# Replacements in a minibinder against a helicase domain protein

The target is the helicase superfamily 3 single-stranded DNA/RNA virus domain-containing protein from Candidatus Pelagibacterales.

Target sequence: MSQLIFKFPFKTKYYEQDYYVSSNNFSAYRLIESWPNWPDKWVNIFGPKGCGKTHLTNILNKKIKKIKIFDAKTIDKVNMSELDNLKCLIIDNYEQNIDENFFYSILNHFKQLDSYVVVNSVIPIKSMSIKLKDLNSRTDGFVSLGIELPTDDLLRVIISKSFSDKQINLSPKISEYIIKNIDRSYEKVFKFIKEIDDLSLSSGKSININLIKKVLTNE

Starting binder sequence: MEELFEKVVKELRKLFKEEGLEEPSREDLRELFRYLARQIGLDDLKNPKRREFFFEQVVEELK

This is the structural model for those sequences.
């Protein structure tokens, strides 16, 4: 019985396009996989930079022919007629400073089309300070899905796979040291992997604990 | 919050029974409730249609 719950959240699985699914991203992945059978057509995927939001929306983008991705910074340049034929709209990098009147117009447009909207953000859009009252009421229509910081198991898989792909073999002791000392940000994990790869190539030296310590302390 | 948890327990037990799965303990269901509250938020967990979808995803994974 307790084994049921702990096994569910802690097993890492490989899915489409090498997406790594663990307890931190399960709900978001299952929603994307269930397309078009969502509990609501509007979804807000939130989480820290590098958490896998873009990877998930790329998976969705490859499943759907009538889909477009716009950056929130340029949403005010979108011609509404460009949206008439879309089944799904993805708005990436949503921030509190978005043009609220224009975003509200987009949501009304997609409500009339009975079509899908996905918004990626760092925090839930429901948690943002929204000045336009009509827009604020529309945010209740979004299912909010959080992607948490990576688990230890997810980090092990990411680190092992990423270095194996670069033909770099890490001892279990080195791998555990990295996991215990690295920031839990996906962005910083991928930055770390890139820095180690670059240093390995430029120095010609094998990767050892002293090199790992230097990069983790940012010397 | 205890009212929502009791609804969740009742709904999850019904779904486990319908799918022929072994009935989970109340402690397991409390941990699953806390997990889903973190993942989708309490507001969405209070929404019957939204929580039912995620309950079905959990049960499908356990089959």
């Amino acid at each position: 019985m307790s084994q049921l719950i702990f096994k569910f959240p802690f097993k890492t699985k490989y899915y489409e396009q090498d997406y790594y699914v663990s307890s931190n991203n399960f709900s978001a992945y299952r929603l994307i996989e269930s397309w078009p059978n969502w509990p609501d057509k509007w979804v807000n995927i939130f989480g820290p930079k590098g958490c896998g939001k873009t990877h998930l929306t790329n998976i969705l983008n490859k499943k759907i022919k009538k889909i477009k991705i716009f950056d929130a910074k340029t949403i005010d340049k979108v011609n509404m007629s460009e949206l008439d034929n879309l089944k799904c709209l993805i708005i990436d990098n949503y921030e509190q400073n978005i043009d609220e009147n224009f975003f509200y117009s987009i949501l009304n447009h997609f409500k009339q089309l009975d079509s899908y909207v996905v918004v990626n953000s760092v925090i839930p859009i429901k948690s943002m300070s929204i000045k336009l009252k009509d827009l604020n009421s529309r945010t209740d229509g979004f299912v909010s899905l959080g992607i948490e910081l990576p688990t230890d198991d997810l980090l092990r898989v990411i680190i092992s796979k990423s270095f194996s792909d670069k033909q770099i073999n890490l001892s279990p002791k080195i791998s555990e040291y990295i996991i215990k000392n690295i920031d839990r940000s996906y962005e910083k994990v991928f930055k770390f992997i890139k820095e180690i790869d670059d240093l390995s190539l430029s120095s010609g030296k094998s990767i050892n604990i002293n090199l790992i310590k230097k990069v983790l302390t940012n010397e | 919050m205890e009212e929502l948890f009791e609804k969740v327990v009742k709904e999850l037990r019904k779904l486990f029974k319908e799918e022929g799965l072994e009935e989970p303990s109340r402690e397991d269901l409390r941990e699953l409730f806390r997990y889903l509250a973190r993942q989708i938020g309490l507001d969405d967990l209070k929404n019957p249609k939204r929580r039912e979808f995620f309950f079905e995803q959990v049960v499908e994974e356990l089959k």

All structures and binding effects described here are computed predictions, not laboratory measurements.

## E61A

Q: What does alanine in place of E61, in binder helix 4, do?

A: It is predicted to boost binding, and this design becomes the parent for further replacements. Glutamate touches target F8 and F26 and forms salt bridges with K13 and R30, while alanine keeps only F26. This aromatic patch may prefer a small nonpolar neighbor.

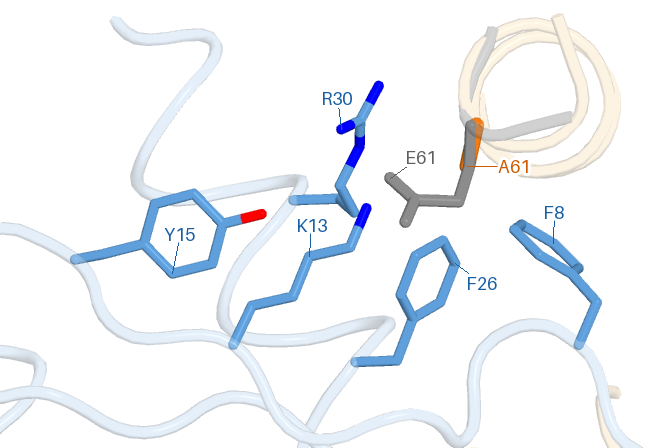
E61A, with the old side chain gray, the new one orange, and target F8, K13, F26 and R30 blue. Dashes in these pictures mark polar contacts in a single prediction; the discussion ignores those that don't recur across predictions.

## Q39F/D44V

Q: How do Q39F in helix 2 and D44V in helix 3 fare together?

A: They are predicted to be neutral, so the parent stays. Binder F39 keeps the backbone hydrogen bond to target G146 and adds packing against N24, G146 and E148. Binder V44 loses a salt bridge to target K126 and a hydrogen bond to S144. Gains and losses may cancel.

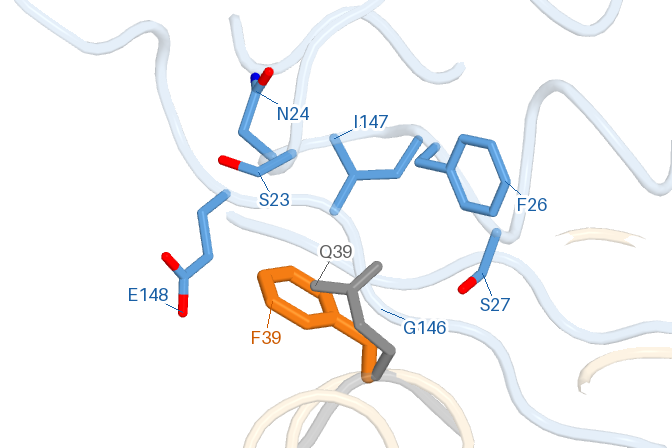
Q39F beside target N24, G146 and E148.

## D28E

Q: Does lengthening the acid at binder position 28, in helix 2, matter?

A: Predicted binding is about the same, and the parent is kept. Aspartate grazes target S2, L4 and I5, whereas glutamate rests against Q3 and L4 with no evident benefit.

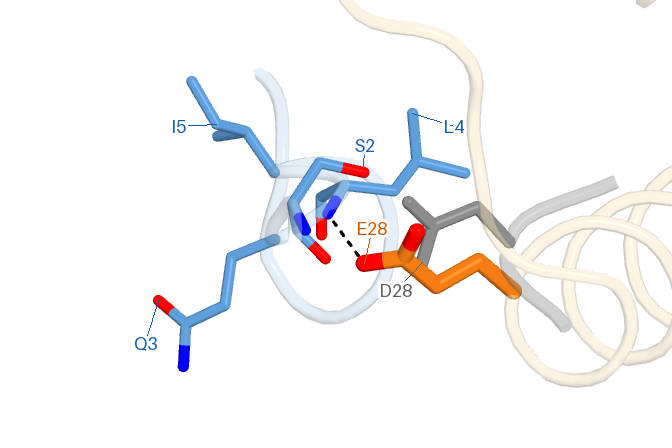
D28E near target S2, Q3, L4 and I5.

## L32Y/K49F

Q: What follows from placing aromatic rings at binder positions 32 and 49?

A: The design greatly underperforms in silico and is dropped, with no reliable placement on the target. In the parent, L32 in helix 2 touches target I5, and K49 in helix 4 lies against target P39 and hydrogen-bonds to its backbone. Either replacement could be responsible.

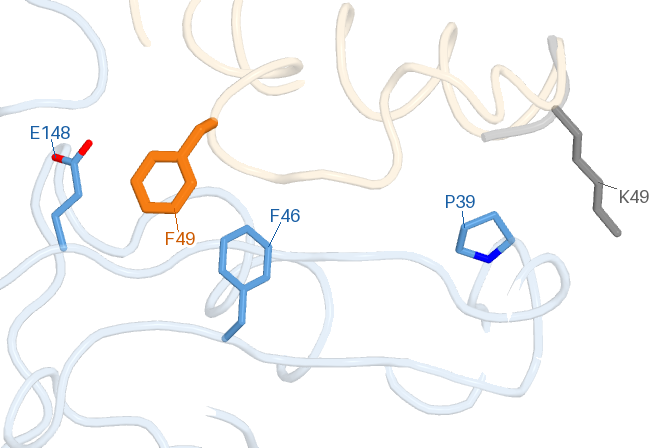
K49F overlaid on the parent's pose, with target P39, F46 and E148.

## L32R/Q57L

Q: How does L32R combined with Q57L compare with the parent?

A: Predicted binding is far weaker, with an uncertain arrangement, and neither replacement is kept. Arginine brings charge to a nonpolar contact with target I5, while leucine cannot make the hydrogen bond from binder Q57 to target R30. Their effects cannot be separated.

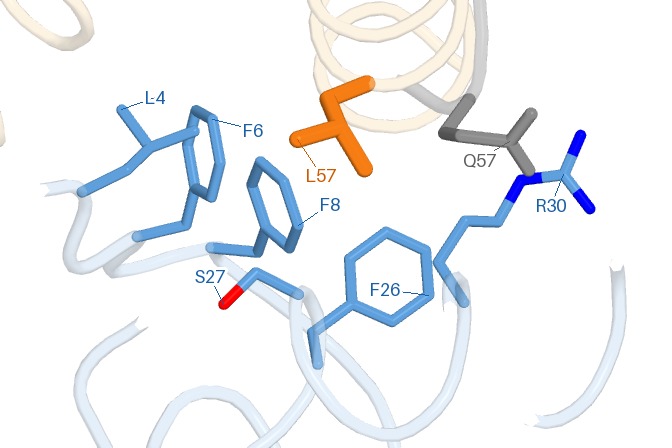
Q57L with target F8, F26 and R30.

## L32Q

Q: What does glutamine at binder position 32 do alone?

A: It is predicted to be strongly deleterious, so leucine stays. The new contacts are uncertain, but a polar amide probably substitutes poorly for leucine against target I5.

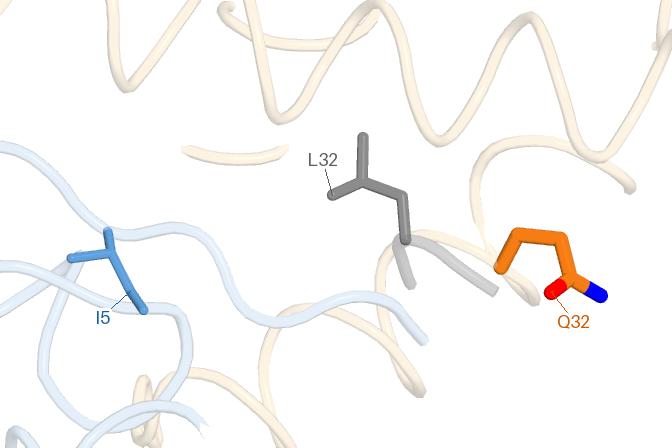
L32Q next to target I5.

## I40F/Q57E

Q: What happens when I40F in helix 2 accompanies Q57E in helix 4?

A: This design is expected to be a much weaker binder and is discarded. In the parent, I40 skims target S27, S144 and L145, and Q57 hydrogen-bonds to target R30. Glutamate could in principle pair with that arginine, but no dependable structure shows what either replacement does.

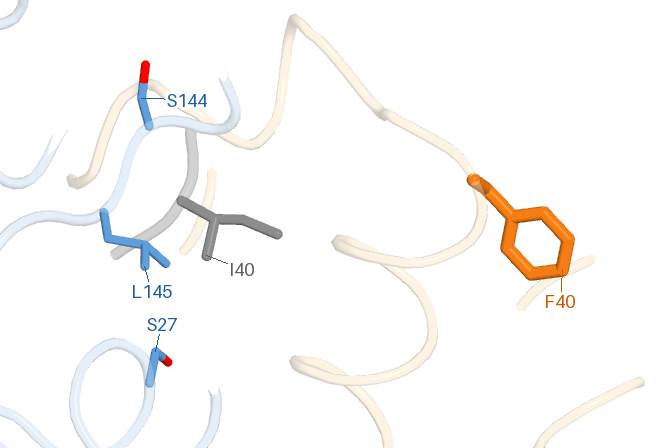
I40F superimposed on the parent's pose, with target S27, S144 and L145.

## Y35M/D44S

Q: What is the effect of Y35M in helix 2 together with D44S?

A: The design outperforms the parent in silico and takes its place. Binder Y35 touches target F10 and S23 and hydrogen-bonds to the S23 backbone, whereas M35 lies against target S23 and F26. Binder S44 gives up the bonds to target K126 and S144, and binder R50 loses those to target G141 and F142.

Meanwhile, binder Q39 gains hydrogen bonds to target S23 and S27. Flexible methionine may give it room, though neither replacement is tested alone.

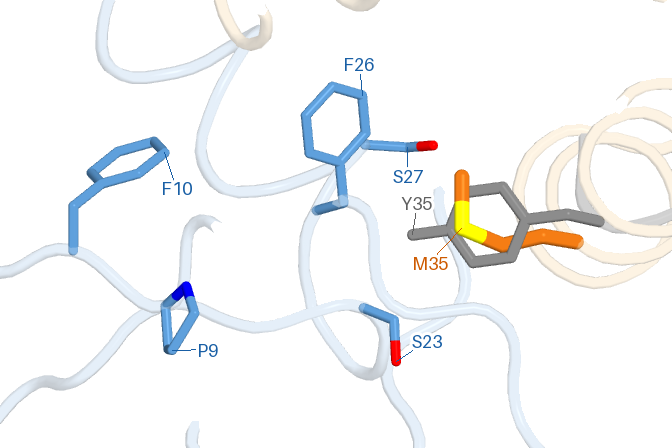
Y35M among target F10, S23, F26 and S27.

## L32K

Q: How does lysine fare at binder position 32?

A: It is predicted to diminish binding sharply and is not kept. In this parent, L32 touches target F6. The variant cannot be placed reliably, but a charged group plausibly suits that hydrophobic contact poorly.

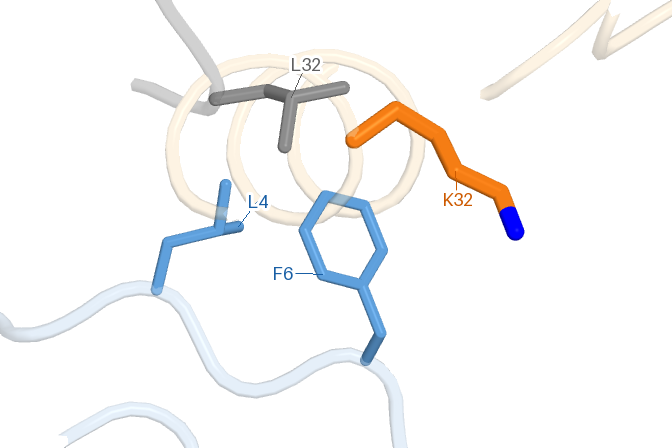
L32K laid onto the parent's pose, near target L4 and F6.

## E31V

Q: What does valine do at position 31 of binder helix 2?

A: The replacement is predicted to be neutral, leaving the parent unchanged. Glutamate only brushes target S2 and L4, and valine makes no lasting contact, so little appears to be lost.

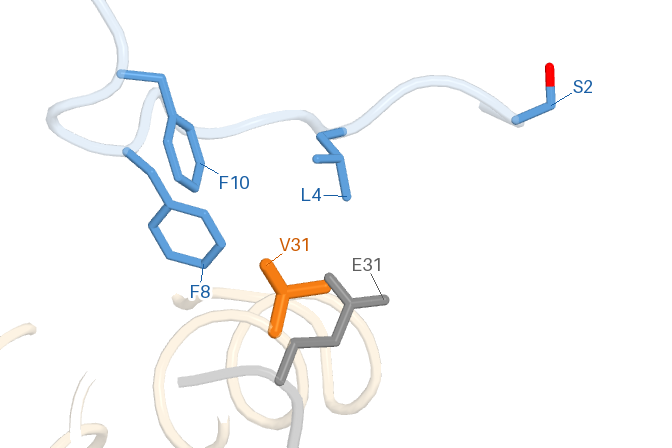
E31V with target S2, L4, F8 and F10.

## K49I/R50M

Q: What if binder K49 and R50 both become nonpolar?

A: Predicted binding is much weaker, and the design, which has no trustworthy pose, is set aside. Both parent residues touch target P39, and binder R50 also contacts target V143, pairs with D40 and hydrogen-bonds to the D140 backbone. Methionine's side chain cannot supply those polar interactions, though K49I may also contribute.

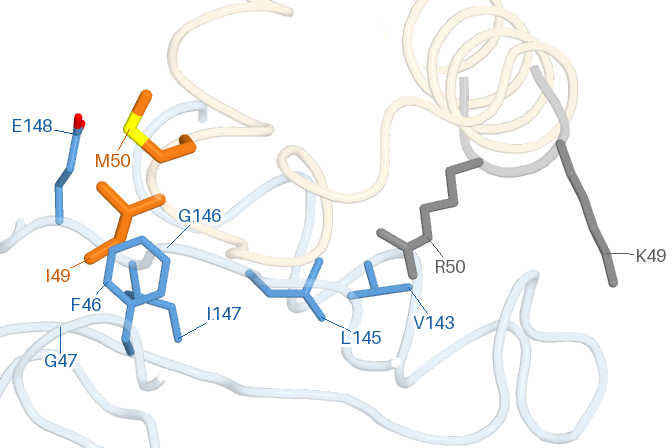
K49I and R50M overlaid on the parent's pose, with target F46, V143 and L145.

## R26E/A61R

Q: How does the binder respond to R26E in helix 2 plus A61R?

A: It underperforms in silico, so the parent stays. Binder position 26 has no steady target contact in either form. Binder R61 trades alanine's contacts with target F8 and F26 for F10, K13, V21 and a backbone hydrogen bond to K11. Repulsion from target K13 may outweigh these gains, but an effect of R26E cannot be excluded.

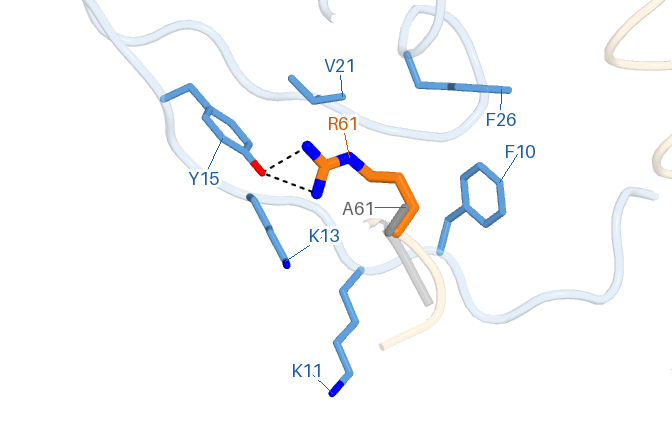
A61R with the parent laid onto the new pose, near target F10, K11, K13 and V21.

## R50K/Q57E

Q: What comes of pairing R50K with Q57E in helix 4?

A: The pair is predicted to be highly deleterious and is dropped, its contacts unresolved. Lysine keeps the charge but may not span target D40 and D140 as arginine does. Q57E, which alters the contact with target F26 and R30, also appears in I40F/Q57E and is equally suspect.

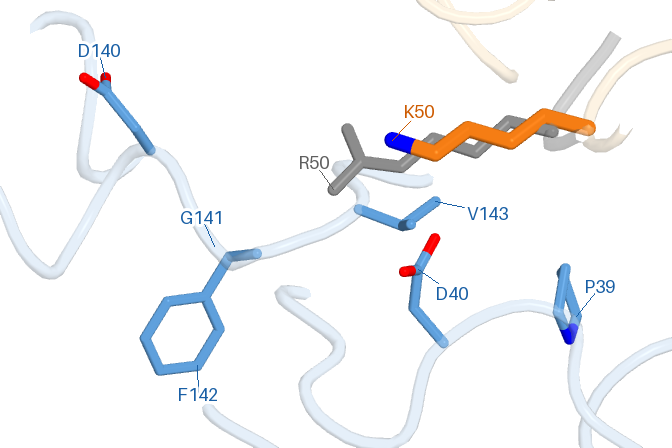
R50K beside target P39, D40, D140 and V143.

## E31R

Q: Does reversing the charge at binder position 31 matter?

A: Yes, a far weaker binder is expected, and E31 stays. No reliable pose emerges, and glutamate's faint contacts with target S2 and L4 do not explain the result. Since valine is tolerated, arginine's positive charge or length is a likelier cause than loss of the acid.

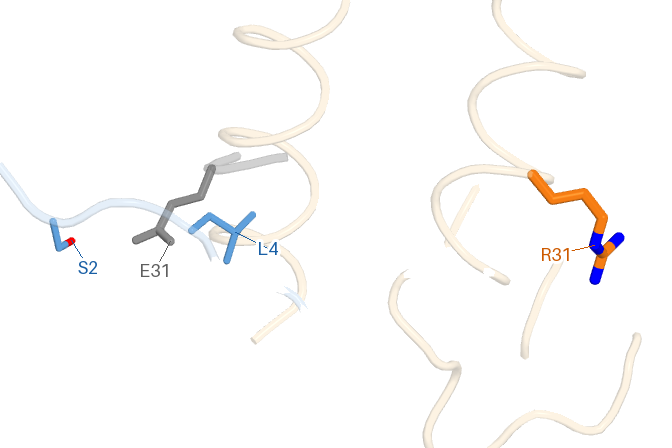
E31R superimposed on the parent's pose, near target S2 and L4.

## A61E

Q: What happens when binder position 61 returns to glutamate?

A: The reversal is predicted to diminish binding greatly, so alanine remains against target F8 and F26. This fits a preference for a small uncharged residue. The contacts do not explain why the pose is now uncertain when the starting binder accommodates glutamate.

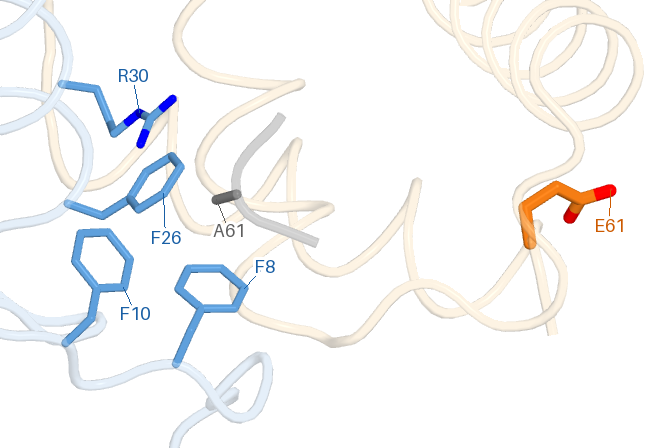
A61E laid onto the parent's pose, with target F8, F10, F26 and R30.

## M1S/R38V

Q: How do M1S at the binder's N-terminus and R38V in helix 2 fare?

A: Together they are predicted to be strongly beneficial, giving a new parent. Binder V38 rests against target E148 in place of arginine's salt bridge, and binder R34 now pairs with that acid. Binder Q39 gains a hydrogen bond to the target N24 backbone and packing against G146. Position 1 makes no lasting target contact, so R38V is the likelier contributor, though it is not isolated.

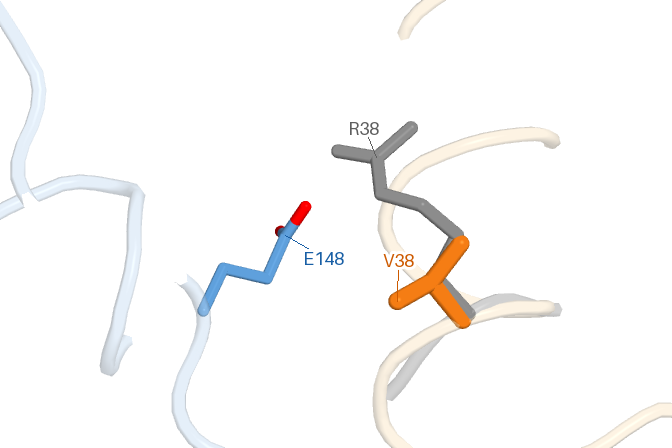
R38V beside target E148.

## I40L

Q: What does exchanging binder I40 for its isomer leucine do?

A: Predicted binding is far weaker, with no dependable placement, so isoleucine stays. Its light contacts with target S27, S144 and L145 do not explain so large an effect. Its branching may matter for local packing.

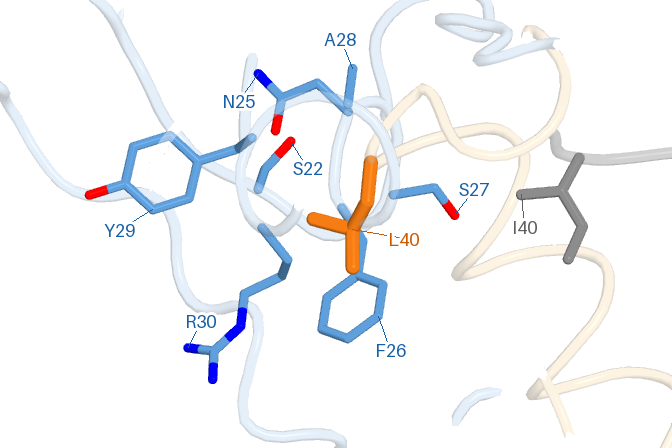
I40L overlaid on the parent's pose, with target N25, F26, S27 and R30.

## What the target wants from a binder

The best design is M1S/Y35M/R38V/D44S/A61E, which has a confidently modelled interface and is expected to be a much stronger binder than the start.

Final binder sequence: SEELFEKVVKELRKLFKEEGLEEPSREDLRELFRMLAVQIGLDSLKNPKRREFFFEQVVEALK

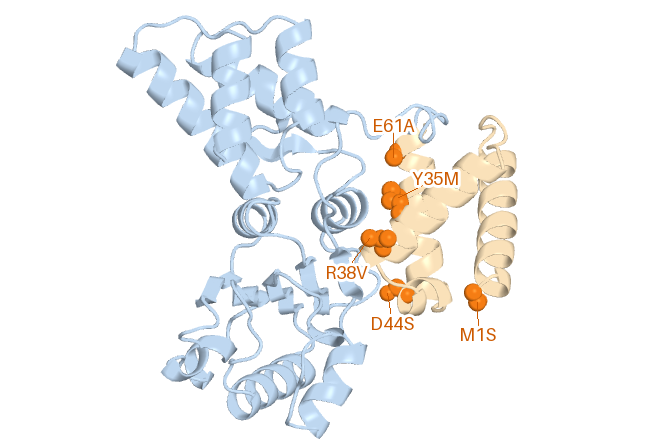
The final complex, with the target pale blue, the binder pale orange and side chains that differ from the start as orange spheres.

Binder helices 2 and 4 carry most of the interface. In helix 4, the predictions favor a small nonpolar residue at position 61, which joins V58 and L62 against target F8, P9, F10 and F26. Binder F53 and F54, never replaced, cover target L31, P39, V143 and L145. Binder K49, R50 and Q57 supply polar bonds to target P39, D40 and R30 respectively, and seem worth keeping, although each is tested only in paired replacements.

In helix 2, the predictions favor leucine at 32, isoleucine at 40 and, with their accompanying replacements, nonpolar M35 and V38. Binder Q39 hydrogen-bonds to target S23, N24, S27, G146 and E148, and binder R34 offers E148 a positive charge. An acid at binder position 44 appears dispensable, and binder D43 pairs with target K126 in the final model.

The predictions disfavor polar or charged binder residues at 32, arginine at 31, long charged side chains at 61, and even the conservative change to leucine at 40.